Scientist: What surface of Protein Bdm, the biofilm-dependent modulation protein, does this nanobody cover?

The target sequence is: MFTYYSANTSTAQPALVHAIEQGLRAERGAVTEDDILMELTKWVEATDNDILSDIYQQTINYVVSGQHASL

The starting nanobody is: QVQLVESGGGSVQAGGSLRLSCVASGDTDSIRFMGWFRQAPGKEREGVAALSVRRGKPYYADSVKGRFTVSLDNAKNTVYLQMNSLKPEDTALYYCAAGRFAIILFDTTKYVDYWGQGTQVTVSA

Colleague: It covers a mostly helical surface, where the target's L37, M38, V44, I60 and V64 offer nonpolar contact and its E33, D34, E45 and D48 carry negative charge. The binder's CDR3 loop lies across much of this surface, while CDR1 and CDR2 gather near target E45. Numbering is sequential along each chain, rather than by an antibody scheme. All structures and binding changes here are computational predictions, not experimental observations.

Scientist: With the starting nanobody as the parent sequence, what does R55K in CDR2 do?

Colleague: It ranks about the same and is not kept. Arginine rests against target E45. Lysine retains that contact, touches target V44, hydrogen-bonds to the T47 backbone and forms a salt bridge with D48. But the pose shifts and binder R32 leaves target M38 and K42, so gains and losses may cancel.

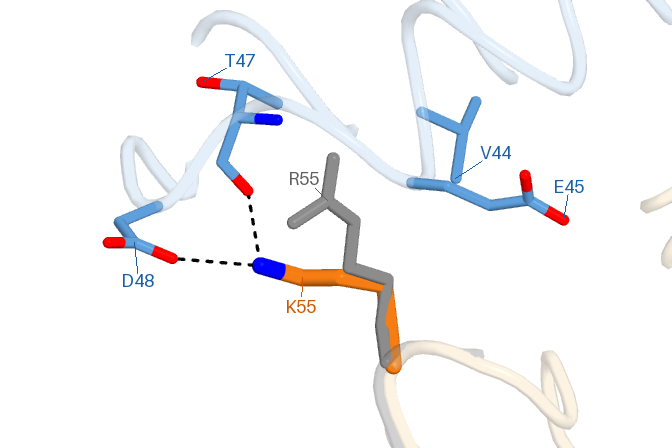
R55K near target V44, E45, T47 and D48, with the old binder overlaid on the new pose, the old side chain gray, the new orange and target residues blue. Each close-up shows one of several predicted models, with close polar atoms joined by dashes; some don't hold up in repeat predictions, and the text doesn't count them.

Scientist: What about R32Y in CDR1 together with F101I in CDR3?

Colleague: That pair ranks far worse. In the parent sequence, R32 forms a salt bridge with target E45, and F101 lies against target D34, L37 and M38. The mutant cannot be placed reliably, and this trial does not separate the two mutations.

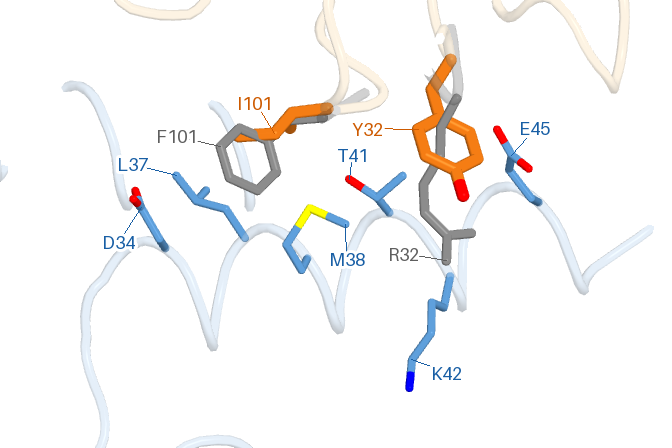
R32Y and F101I with target D34, L37, M38, T41, K42 and E45.

Scientist: And R55K combined with A102V in CDR3?

Colleague: This is a better predicted binder and becomes the parent sequence. K55 again reaches target T47 and D48. V102 keeps alanine's contact and backbone hydrogen bond with target T41 but loses V44. The pose shifts, bringing binder I104 against target Q57. Since R55K alone changes little, valine seems to make the difference, though it may need the lysine alongside it.

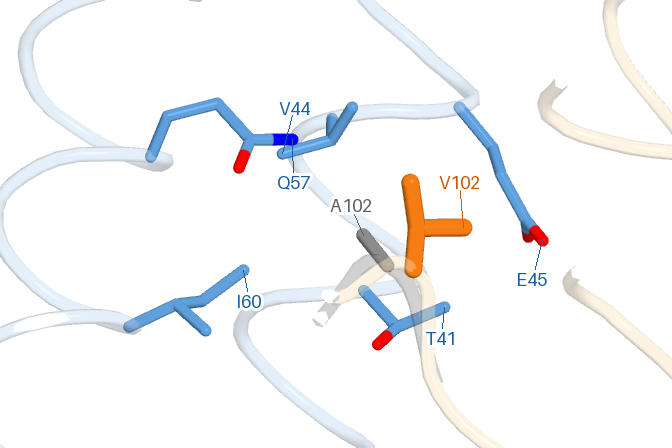
A102V with target T41, V44, E45, Q57 and I60.

Scientist: How does F101I fare as a single mutation?

Colleague: The calculation strongly disfavors it. Phenylalanine covers target D34, L37 and M38, whereas isoleucine yields no trustworthy arrangement of the complex. A smaller, branched side chain probably cannot replace the ring's broad face.

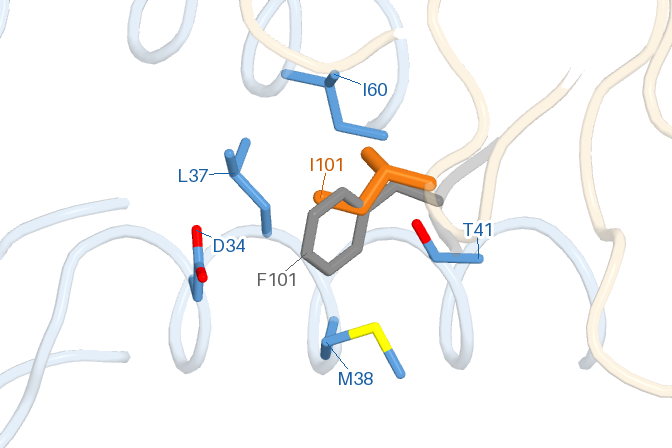
F101I with target D34, L37, M38, T41 and I60.

Scientist: What about a larger ring, F101W?

Colleague: It also ranks far worse. The placement is too uncertain to show new contacts, but aromatic character is evidently insufficient. Tryptophan may be too bulky for the space beside target L37 and M38.

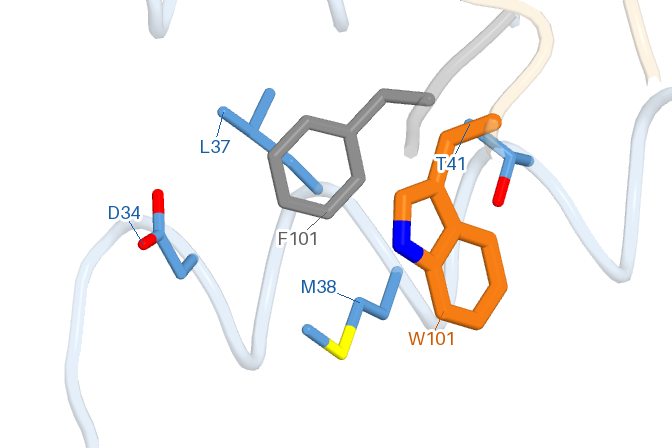
F101W with target D34, L37, M38 and T41.

Scientist: And F101L?

Colleague: Leucine makes a much poorer predicted binder, again without a dependable pose. It is hydrophobic and branches at the same carbon as phenylalanine, but is not flat. This suggests that the target patch selects for shape as well as hydrophobicity.

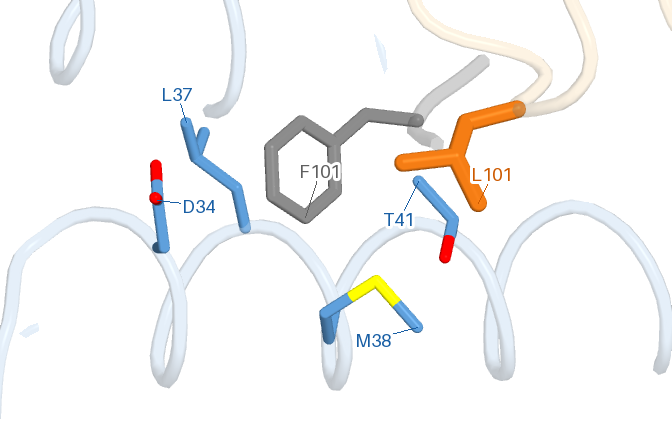
F101L with target D34, L37, M38 and T41.

Scientist: What happens with F101Y and V102P together?

Colleague: They rank worse. Y101 stays against target L37 and M38 and adds hydrogen bonding to D34. P102 touches target T41 and I60 but loses the backbone hydrogen bond to T41, consistent with proline lacking an amide hydrogen. Binder R32 also loses packing against target T41 and E45. The lost bond is a plausible cause, but this trial alone cannot assign blame.

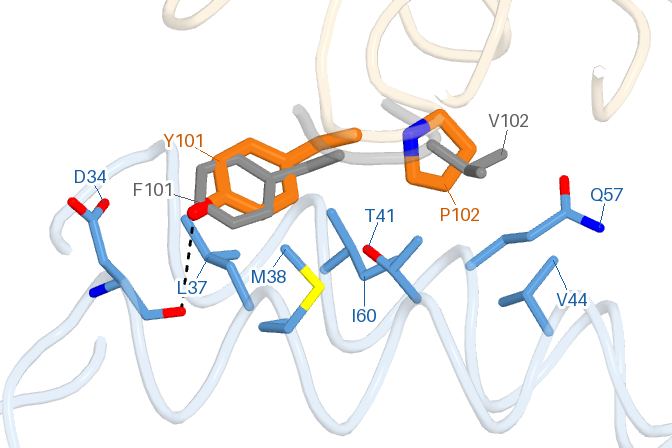
F101Y and V102P with target D34, L37, M38, T41, V44, Q57 and I60.

Scientist: What does R100V do, also in CDR3?

Colleague: It is disfavored by the calculation. Arginine's salt bridge with target D34 gives way to a glancing contact with M38, and binder Y111 loses its hydrogen bond to target E33. This acidic edge appears to suit a long, positive side chain.

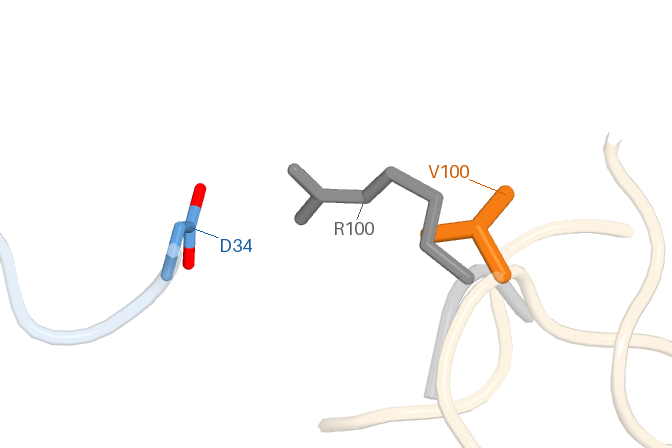
R100V with target D34.

Scientist: How about I103V, further along that loop?

Colleague: It ranks better and joins the parent sequence. Both side chains contact target I60 and V64, so the contacts do not explain the gain. Valine, one carbon smaller, may simply fit more comfortably.

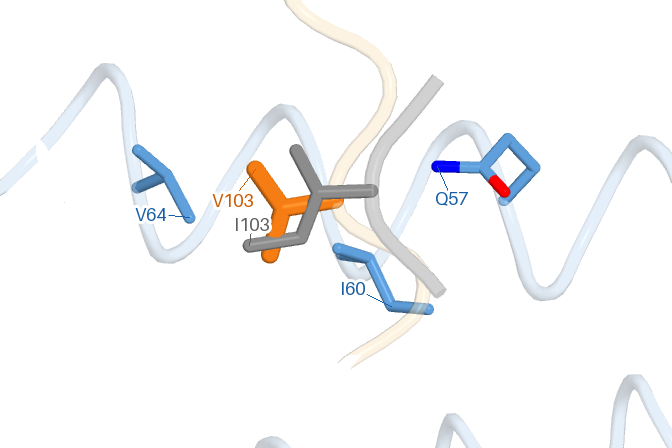
I103V with target Q57, I60 and V64.

Scientist: And T108N in CDR3?

Colleague: The ranking is essentially unchanged, so threonine stays. It has no consistent target contact, and asparagine only grazes target V64. The position seems peripheral.

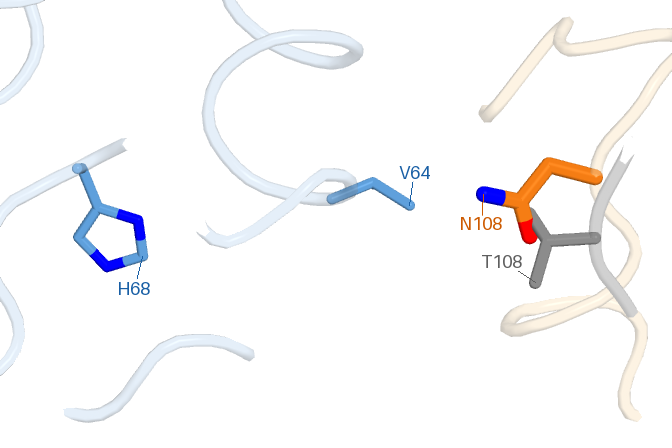
T108N with target V64 and H68.

Scientist: What comes of Y59I in CDR2?

Colleague: The result is a poorer predicted binder. Tyrosine lightly brushes target V44, S53 and Q57, while isoleucine makes no lasting contact. Binder V102 also loses a backbone hydrogen bond to target Q57, and binder I104 and L105 lose contact with target Q57 and N61, respectively. The tyrosine may help support CDR3 against the helix.

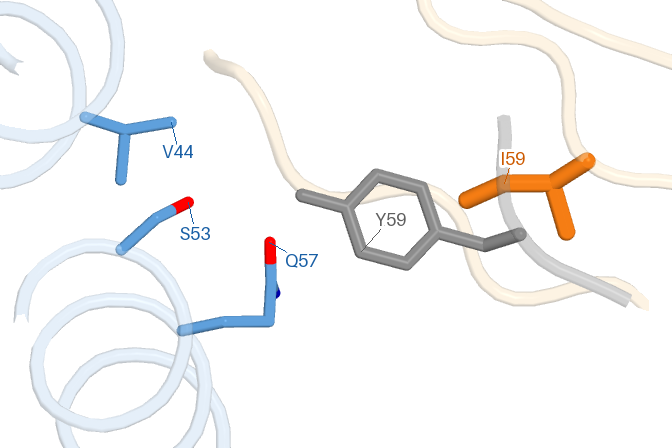
Y59I with target V44, S53 and Q57.

Scientist: What about a positive charge in CDR3, with F101K?

Colleague: It ranks far worse. Lysine reaches the same target residues, D34, L37 and M38, and adds a salt bridge with D34. Despite some new contacts elsewhere, binder V103, I104 and L105 lose their respective contacts with target V64, Q57 and N61. A charge pair apparently cannot make up for the ring's fit.

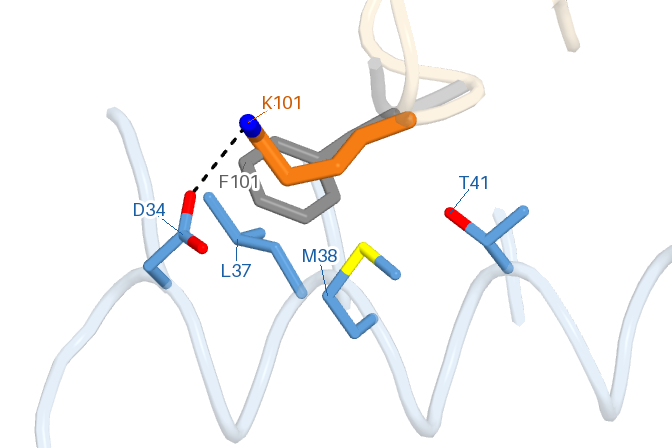
F101K with target D34, L37, M38 and T41.

Scientist: And F101Y by itself?

Colleague: It is about level with the parent sequence, which keeps phenylalanine. Tyrosine preserves the contacts with target D34, L37 and M38, and its added hydrogen bond to D34 brings no clear benefit. A single six-membered ring seems to be what fits. This also points to proline as the liability in the earlier pair, although that parent sequence lacks I103V.

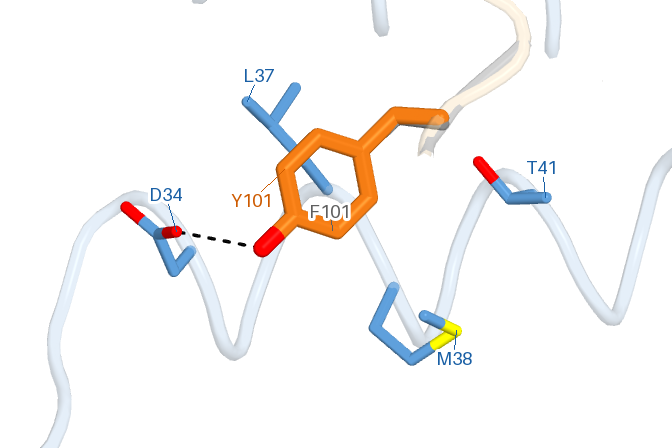
F101Y with target D34, L37, M38 and T41.

Scientist: How does K57R in CDR2 compare?

Colleague: The calculation has no real preference, and lysine stays. Either residue hydrogen-bonds to target S53 and forms a salt bridge with D54, so the two positive groups look interchangeable here.

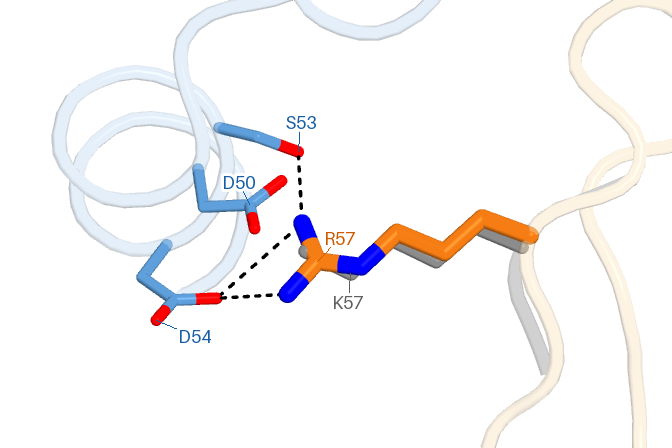
K57R with target D50, S53 and D54.

Scientist: What does R32Y do alone?

Colleague: It gives a far poorer predicted binder. Tyrosine keeps arginine's contacts with target M38, T41 and E45 but cannot form the salt bridge with E45. With the same neighbors retained, the missing charge is the likeliest explanation.

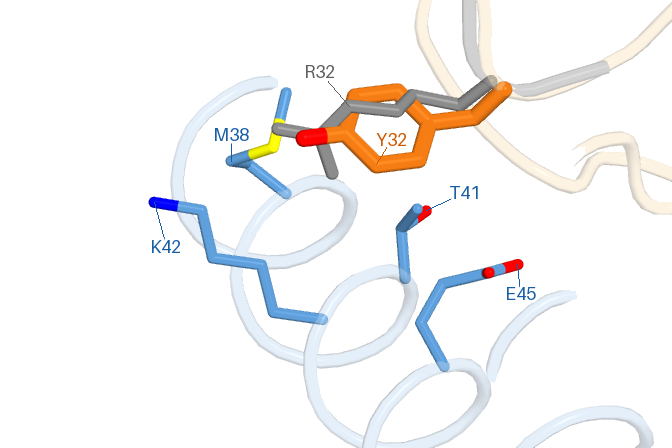
R32Y with target M38, T41, K42 and E45.

Scientist: And L105Q in CDR3?

Colleague: It ranks much the same and is not carried forward. Glutamine, like leucine, sits against target N61 and V64, while a backbone hydrogen bond to target Q57 passes from binder V102 to I104. This partly polar spot seems to accept either side chain.

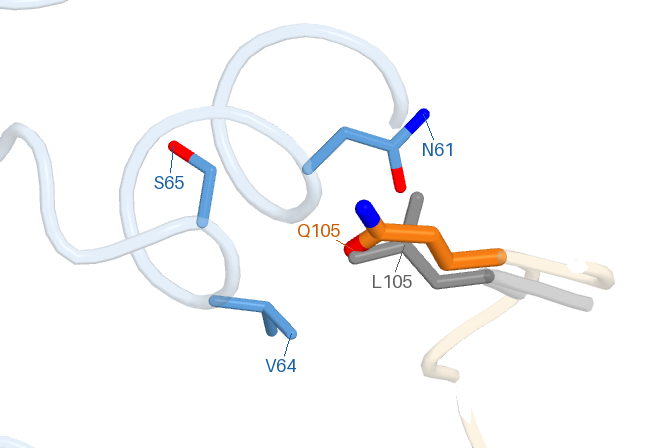
L105Q with target N61, V64 and S65.

Scientist: What about S52I in CDR2?

Colleague: The calculation favors it, and it enters the parent sequence. Serine just skims target E45, while isoleucine lightly touches V44, E45 and Q57. Binder Y59 gains packing and a hydrogen bond with target Q57, and binder Y111 settles against target E33. In exchange, binder V102 and I104 lose their contacts with target Q57, and binder V103 leaves target I60. The larger side chain may act mainly by repositioning its neighbors.

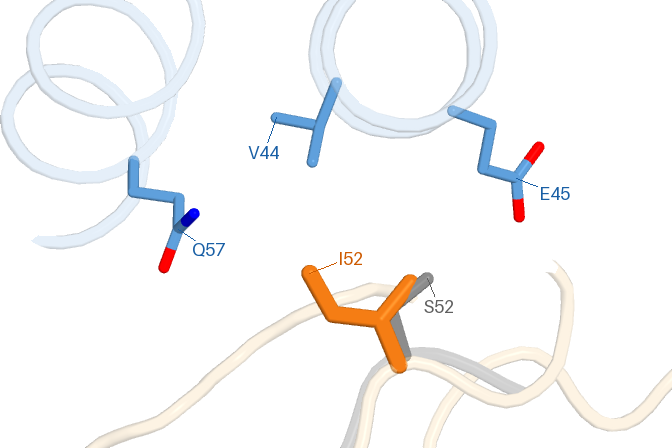
S52I with target V44, E45 and Q57.

Scientist: Which design is best overall?

Colleague: The one carrying S52I, R55K, A102V and I103V. It ranks far better than the start, with moderate confidence in its predicted interface.

Its sequence is: QVQLVESGGGSVQAGGSLRLSCVASGDTDSIRFMGWFRQAPGKEREGVAALIVRKGKPYYADSVKGRFTVSLDNAKNTVYLQMNSLKPEDTALYYCAAGRFVVILFDTTKYVDYWGQGTQVTVSA

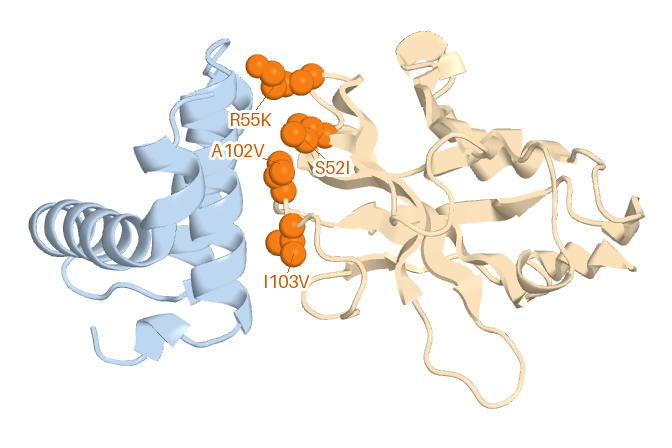
The whole final complex, with the target pale blue, the binder pale orange and side chains that differ from the start as orange spheres.

Scientist: So what does this target want from a binder?

Colleague: The predictions favor a closely fitted nonpolar center flanked by positive charges. Binder position 101 needs phenylalanine or tyrosine against target D34, L37 and M38. Valine suits position 102, whose backbone bonds to target T41, and position 103, beside target V64. In CDR2, isoleucine is favored at 52, as is tyrosine at 59 against target Q57.

Around that center, binder R32 and R100 are best kept paired with target E45 and D34. Binder R54, K55 and K57 add salt bridges to target E45, D48 and D50 in the final model, though their individual worth is less clear. Binder positions 105 and 108 tolerate the polar replacements tried.

The predictions argue against aliphatic, positive or oversized residues at 101, removing the charge at 32 or 100, isoleucine at 59, and probably proline at 102. An added hydrogen bond or salt bridge does not by itself make a better predicted binder, so each must be weighed against what the rest of the interface loses.